# Minibinder design against a Leucobacter ArsR family regulator

The target is an ArsR family transcriptional regulator from Leucobacter, possibly a single domain of the full protein. The binding site spans helices, strands and a loop, and is rich in arginine.

Target sequence: MLTTSPRLDVMNRLGRAMADPTRSRILMTLLDGPAYPGALSRDLSLTRSNVSNHLTCLRDCGIVTAELEGRRTRYEIADPHLARALNALVDTTLSVDTDAPCIDPGCPVPGCCETGREQ

The starting design is a helical minibinder of 91 residues: SEDFDDFAEALLMLRSPEDARKLFVEYVKDELPGVSEEEAIAFFNEFMARMNKFIKENGADKLSIEELREGHRKILLEIIERVEALNKKKQ

Predicted structure:
């Protein structure tokens, strides 16, 4: 059953998708154009299984589409508006105060308190 | 091989059994021409039956995506190896 997600659900799905660094690398590559699992595996130095699992997640969340091209599966961003929005996001400069320690391991925002230490 | 991995991925991605059968039969016709279309369809039906059994035996909601993909790949490889053997016999 295919349904249009509510606006809040769209925001939450995008947030969850971008919270994984590997999935974000894949998503950023797709901003440059359609891609295939084999090429993503080679270009990003990821296993084919890992790439395919992340692409399935992105597809099930509605962020990417898959189309059969001969024997290969071509993936691309599902919506041109989404592609434009993601490009704008990645062009954004975030001002992070690396001198302000994040000592709250219970922070509910994933990765928020890990600035500078995980990069 | 990379060609087999691409075929396996494409086959798993297809949601329609009819589309999956067409892709499977086309693969066999292109790569293993000694195998008739009727034989290719029979192998596809066996592949589908083994996939259904695999999912039932492990529980569809208990399989991770990774486990599903690995099981799919193993079953497909076993079926294709048998198609290859039939093709060789007919040469």
């Amino acid at each position: 059953m295919l349904t249009t997600s509510p606006r809040l659900d769209v925001m939450n799905r995008l947030g969850r998708a971008m919270a994984d660094p590997t999935r974000s690398r894949i998503l950023m590559t797709l901003l440059d154009g359609p891609a295939y699992p084999g090429a993503l595996s080679r270009d990003l130095s990821l296993t084919r299984s890992n790439v395919s699992n992340h692409l399935t997640c992105l597809r099930d969340c509605g962020i990417v589409t898959a189309e059969l091209e001969g024997r290969r599966t071509r993936y691309e961003i599902a919506d041109p508006h989404l592609a434009r929005a993601l490009n704008a996001l990645v062009d954004t400069t975030l001002s992070v105060d690396t001198d302000a320690p994040c000592i709250d391991p219970g922070c509910p925002v994933p990765g928020c308190c890990e600035t500078g230490r995980e990069q | 091989s990379e060609d087999f991995d691409d075929f396996a991925e494409a086959l798993l991605m297809l949601r329609s059994p009819e589309d999956a059968r067409k892709l499977f039969v086309e693969y066999v016709k292109d790569e293993l021409p000694g195998v008739s279309e009727e034989e290719a369809i029979a192998f596809f039906n066996e592949f589908m039956a083994r996939m259904n059994k695999f999912i039932k035996e492990n529980g569809a909601d208990k399989l991770s995506i990774e486990e599903l993909r690995e099981g799919h790949r193993k079953i497909l490889l076993e079926i294709i190896e048998r198609v290859e053997a039939l093709n060789k016999k007919k040469q």

On the target, the helical part of the site includes Arg42, Arg48, Ser49, Ser52, Asn53, Thr56, Arg59 and Asp60. The strands contribute Ala66, Leu68, Arg72, Thr73 and Tyr75, and the loop carries Gly70 and Arg71.

All structures and binding effects here are computational predictions, with no experimental measurement behind them. Each mutant makes a single change to the current lead, which at first is the starting design.

## 1. Met13 to arginine

The binder is altered by arginine in place of Met13, and its predicted grip on the target loosens. In helix 1, the methionine lies against the target's Arg59, Ala66 and Thr73, with a backbone hydrogen bond to Arg59. The mutant cannot be placed reliably on the target, possibly because it brings a positive charge close to Arg59.

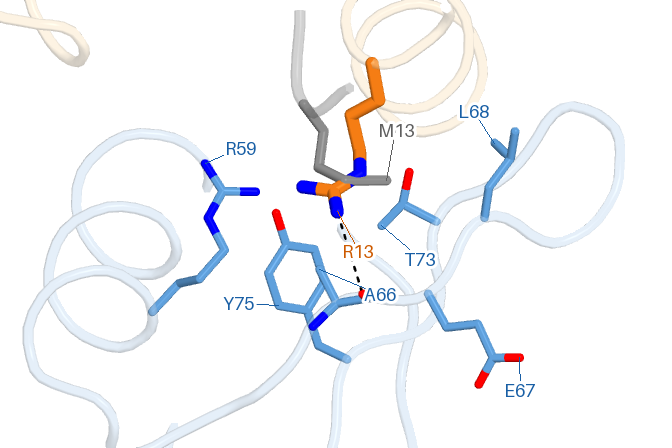
Arginine in place of Met13 near the target's Arg59, Ala66 and Thr73, with the old side chain gray, the new one orange and target residues blue. Each close-up shows one of several predicted models, with close polar atoms joined by dashes; the description keeps to bonds found in a majority of the models.

## 2. Ala10 to serine

Per the model, serine in place of Ala10 probably boosts affinity greatly. The alanine, in helix 1, only grazes the target's Leu68, Arg71 and Thr73. Serine hydrogen-bonds to the backbone of Arg71 and Thr73 and to the Thr73 side chain, so a small hydroxyl seems to satisfy polar groups that a methyl cannot.

Nearby, binder Asp5 now rests against target Arg48, and binder Glu9 forms a salt bridge with it. This mutant becomes the current lead.

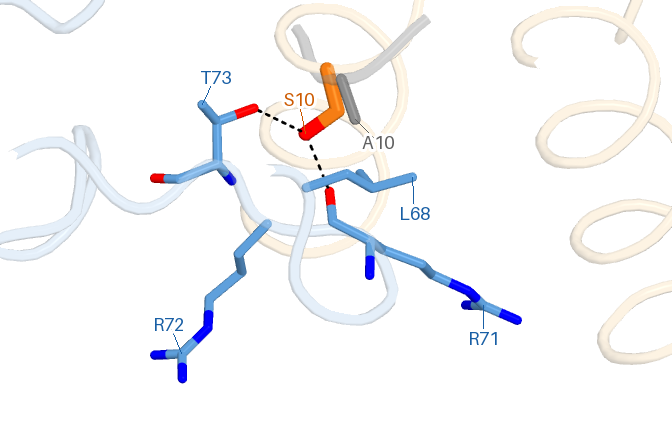
Serine in place of Ala10, with the target's Leu68, Arg71, Arg72 and Thr73.

## 3. Met13 to isoleucine

Against the current lead, isoleucine in place of Met13 sharply lowers predicted affinity. Methionine reaches the target's Arg59, Ala66, Leu68 and Thr73, whereas isoleucine touches only Thr73. Binder Arg69 also loses its hydrogen bonds to target Thr56 and the Ser52 backbone. Being hydrophobic is apparently not enough when the side chain is shorter and branched.

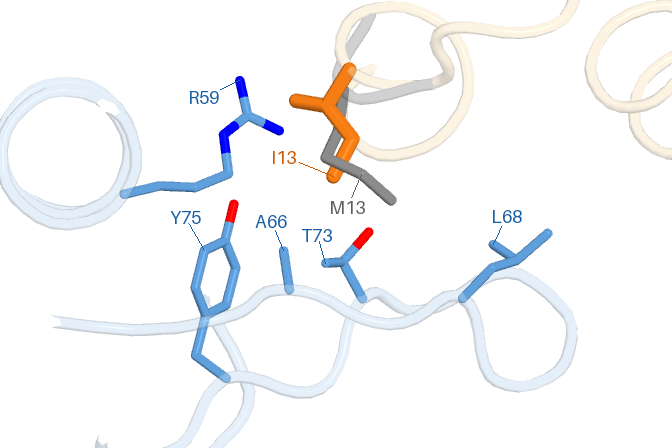
Isoleucine in place of Met13, with the target's Arg59, Ala66, Leu68 and Thr73.

## 4. Glu31 to tyrosine

The computed effect of tyrosine in place of Glu31 is unfavorable for binding. This helix 2 glutamate both lies along the target's Arg71 and forms a salt bridge with it. Tyrosine keeps the packing, and binder Asp30 adds some against the same arginine, but this probably does not repay the lost charge pair.

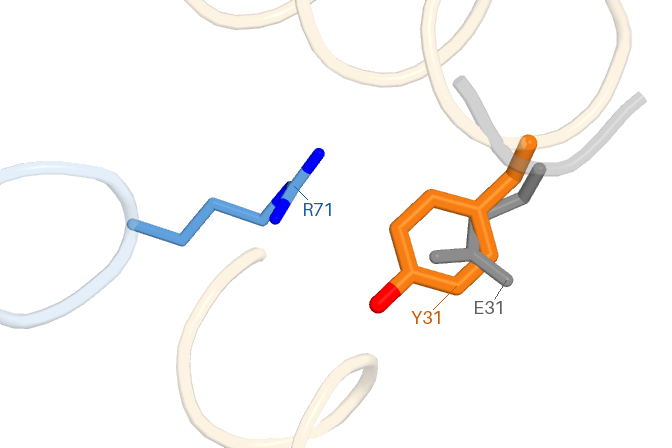
Tyrosine in place of Glu31, beside the target's Arg71.

## 5. Ser10 to threonine

With threonine in place of Ser10, the binder's modelled hold on the target is much weaker. Serine's hydrogen bonds to the target's Arg71 and Thr73 give way to a complex with no dependable arrangement. Threonine still offers a hydroxyl, so its extra methyl is the likely problem in a tight space.

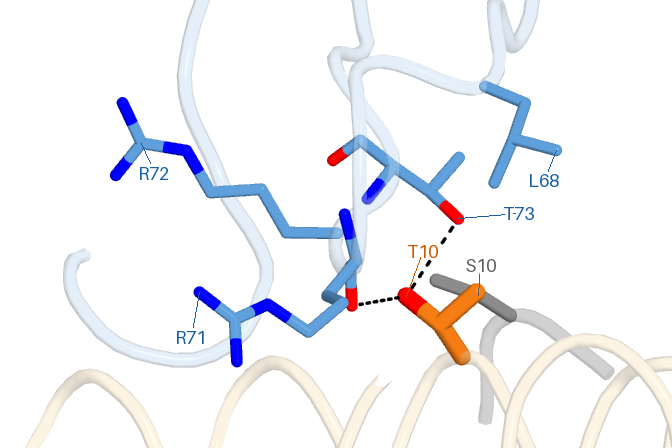
Threonine in place of Ser10, with the target's Leu68, Arg71, Arg72 and Thr73.

## 6. Met13 to serine

According to the model, serine in place of Met13 probably lowers affinity a great deal. The backbone hydrogen bond to target Arg59 survives, but all the packing at this position disappears, presumably because serine is too short. Binder Arg69 also releases the target's Ser52 backbone. New contacts from binder Glu9 to target Arg48, and from binder Leu23 to target Leu68, do not compensate.

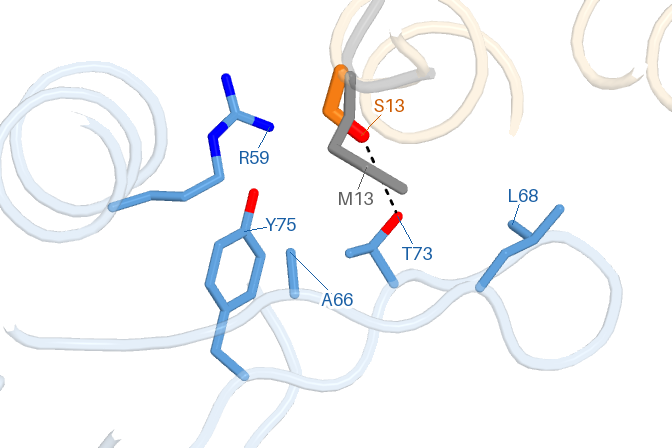
Serine in place of Met13, with the target's Arg59, Ala66, Leu68 and Thr73.

## 7. Glu2 to isoleucine

Relative to the current lead, isoleucine in place of Glu2 cuts predicted affinity steeply. The glutamate, at the start of helix 1, forms a salt bridge with the target's Arg42. Isoleucine cannot do so, and the mutant's position on the target becomes uncertain, which suggests that this pair anchors the end of the helix.

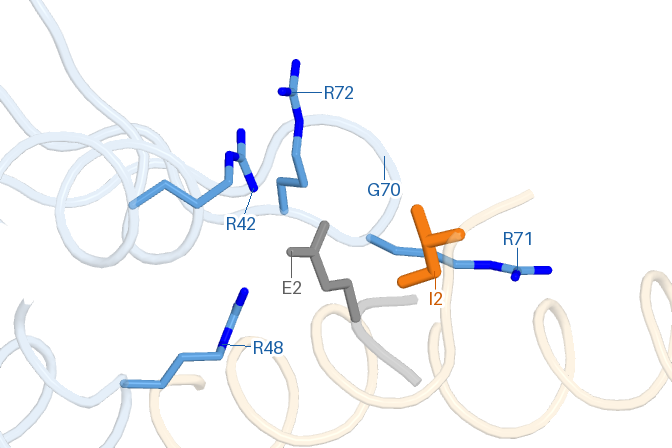
Isoleucine in place of Glu2, laid onto the earlier design's pose near the target's Arg42, Arg48 and Arg72.

## 8. Phe7 to tyrosine

Tyrosine in place of Phe7 is predicted to be strongly unfavorable for binding. The phenylalanine, in helix 1, just brushes the target's Arg71, yet adding a hydroxyl leaves no trustworthy binding arrangement. The contacts do not explain so large an effect.

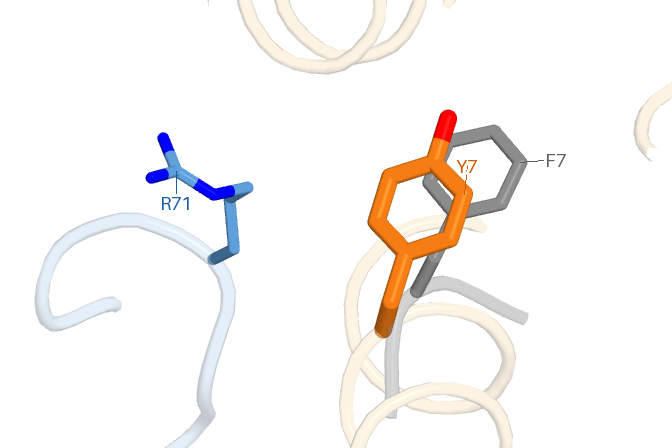
Tyrosine in place of Phe7, beside the target's Arg71.

## 9. Tyr27 to tryptophan

The binder takes tryptophan in place of Tyr27, and its computed grip slackens considerably. Either ring sits against the target's Arg71 from helix 2. The difference appears at binder Met13, which leaves target Ala66, Leu68 and Thr73 and meets Tyr75 instead. The larger ring may shift how the binder sits, costing contacts elsewhere.

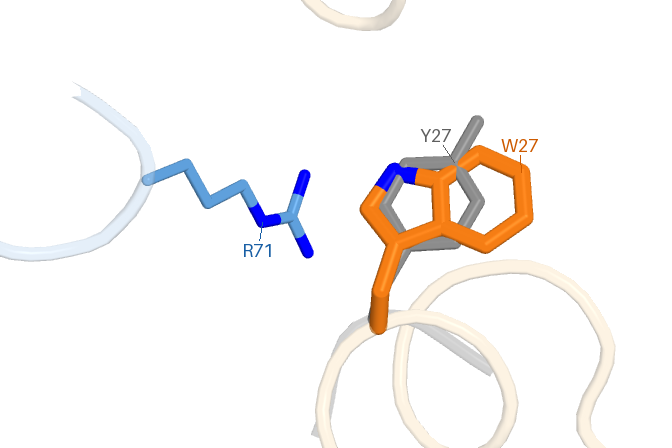
Tryptophan in place of Tyr27, beside the target's Arg71.

## 10. Glu9 to lysine

In the model, lysine in place of Glu9 probably reduces affinity severely. The helix 1 glutamate forms a salt bridge with the target's Arg48, while the mutant finds no convincing way to dock. Reversing the charge likely turns attraction into repulsion.

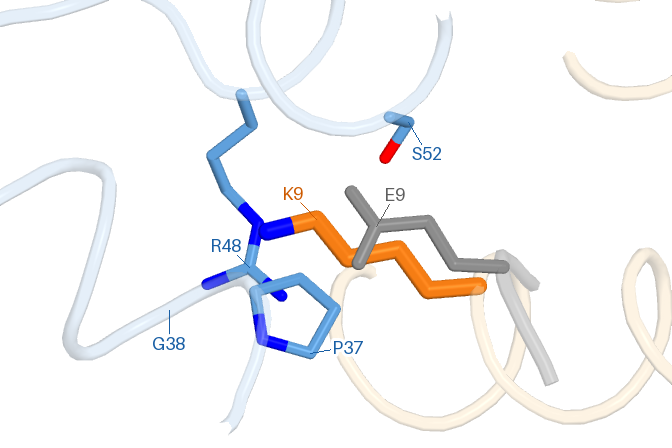
Lysine in place of Glu9, laid onto the earlier design's pose near the target's Pro37, Arg48 and Ser52.

## 11. Glu2 to lysine

With the current lead as the baseline, lysine in place of Glu2 greatly lowers predicted affinity. Lysine cannot replace the salt bridge to target Arg42, and again the complex is poorly defined. Since uncharged isoleucine also fares badly, losing the acid may be enough to explain both results.

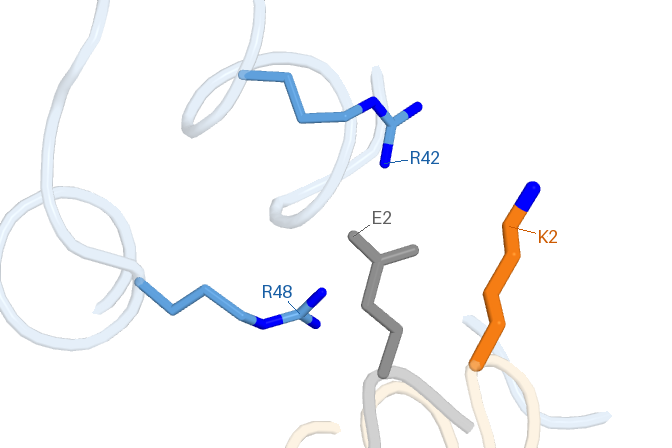
Lysine in place of Glu2, with the target's Arg42 and Arg48.

## 12. Arg69 to tyrosine

The predicted effect of tyrosine in place of Arg69 is favorable for binding. From helix 4, the arginine touches the target's Ser52 and hydrogen-bonds to its backbone and to Asn53 and Thr56. Tyrosine gives up those bonds and lies against Ser49 and Ser52, while binder Glu9 gains packing with target Arg48.

The ring may fit this surface better, and removing a positive charge may help at such a basic site. This mutant, which retains Ser10, becomes the current lead.

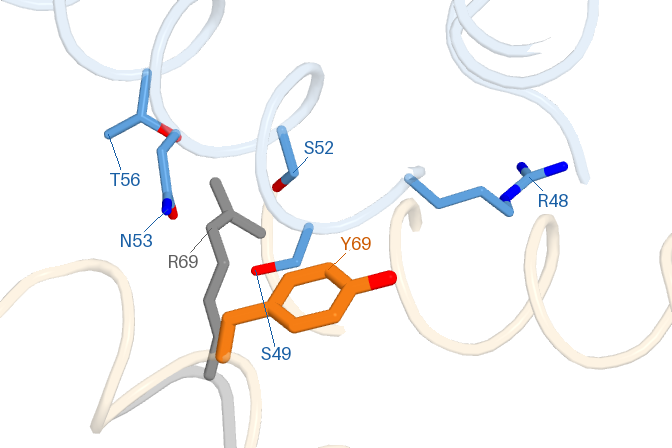
Tyrosine in place of Arg69, with the target's Ser49, Ser52, Asn53 and Thr56.

## 13. Met13 to glutamine

With glutamine in place of Met13, the binder's predicted grip stays about as it was. Glutamine keeps the backbone bond to target Arg59 and the packing against Thr73, and trades the remaining packing for hydrogen bonds to those residues. Binder Asp3 also pairs with target Arg71, and binder Glu66 hydrogen-bonds to target Ser49.

Like methionine, glutamine is long, flexible and uncharged, which may be why it is tolerated where arginine, isoleucine and serine are not. The current lead keeps Met13.

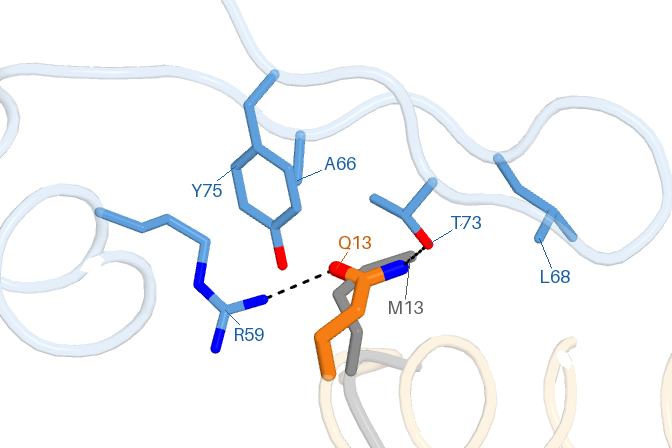
Glutamine in place of Met13, with the target's Arg59, Ala66, Leu68 and Thr73.

## 14. Leu23 to phenylalanine

Per the model, phenylalanine in place of Leu23 probably leaves affinity about the same. This helix 2 residue still meets the target's Leu68, and the ring also reaches Arg71. There seems to be room for the extra bulk but little reward, and the change is not kept.

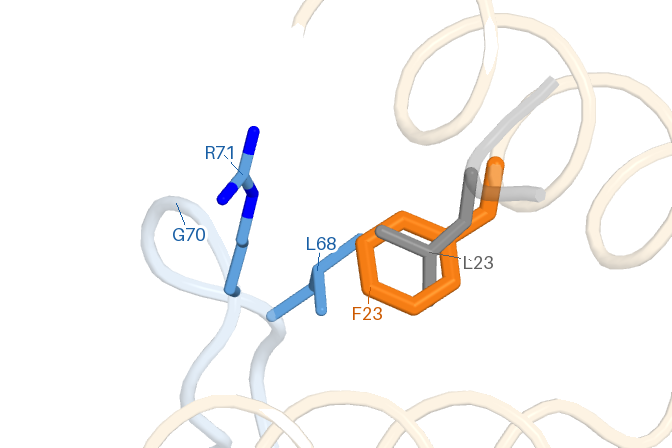
Phenylalanine in place of Leu23, with the target's Leu68, Gly70 and Arg71.

## 15. Ile79 to valine

Compared with the current lead, valine in place of Ile79 keeps predicted affinity near baseline. Neither side chain makes lasting contact with the target from this position in helix 4. A salt bridge appears between binder Asp3 and target Arg71 without evident benefit, and Ile79 stays.

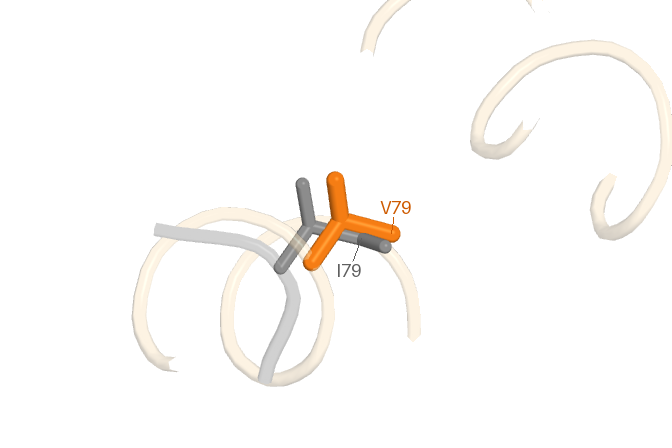
Valine in place of Ile79, with no target residue close enough to be drawn.

## 16. Glu9 to aspartate

The computed effect of aspartate in place of Glu9 is roughly neutral for binding. The shorter acid loses its packing against target Arg48 but preserves the salt bridge. Taken with the lysine mutant, this suggests that charge matters more than length here. The current lead keeps Glu9.

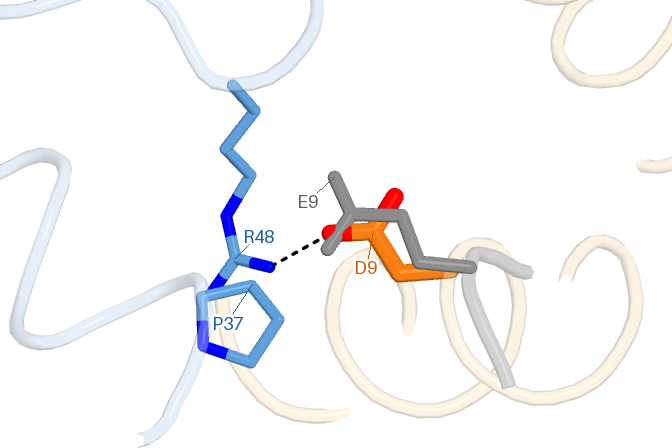
Aspartate in place of Glu9, with the target's Pro37 and Arg48.

## The final design

The best design is mutant 12, with serine in place of Ala10 and tyrosine in place of Arg69. It is predicted to bind far better than the starting design, and its interface is modelled with confidence.

Final sequence: SEDFDDFAESLLMLRSPEDARKLFVEYVKDELPGVSEEEAIAFFNEFMARMNKFIKENGADKLSIEELYEGHRKILLEIIERVEALNKKKQ

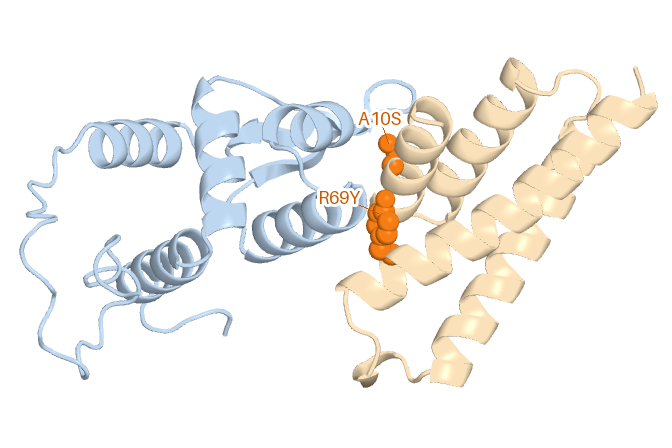
The whole final complex, with the target pale blue, the binder pale orange and the side chains that differ from the start as orange spheres.

## What this target wants from a binder

The predictions favor acidic side chains facing the target's arginines: binder Glu2 at Arg42, either glutamate or aspartate at position 9 for Arg48, and Glu31 at Arg71. Binder Asp6 and Asp30 also pair with Arg48 and Arg71 respectively, though neither is varied here.

They also favor serine at binder position 10, bonded to the target's Arg71 and Thr73, and a long, unbranched, uncharged residue at 13, either methionine or glutamine. Tyrosine is preferred over tryptophan at 27 and over arginine at 69. Positions 23 and 79 tolerate the hydrophobic changes tried.

The predictions argue against removing or reversing the charge of the tested acids, putting a short, branched or positive side chain at 13, and adding bulk to Phe7, Ser10 or Tyr27.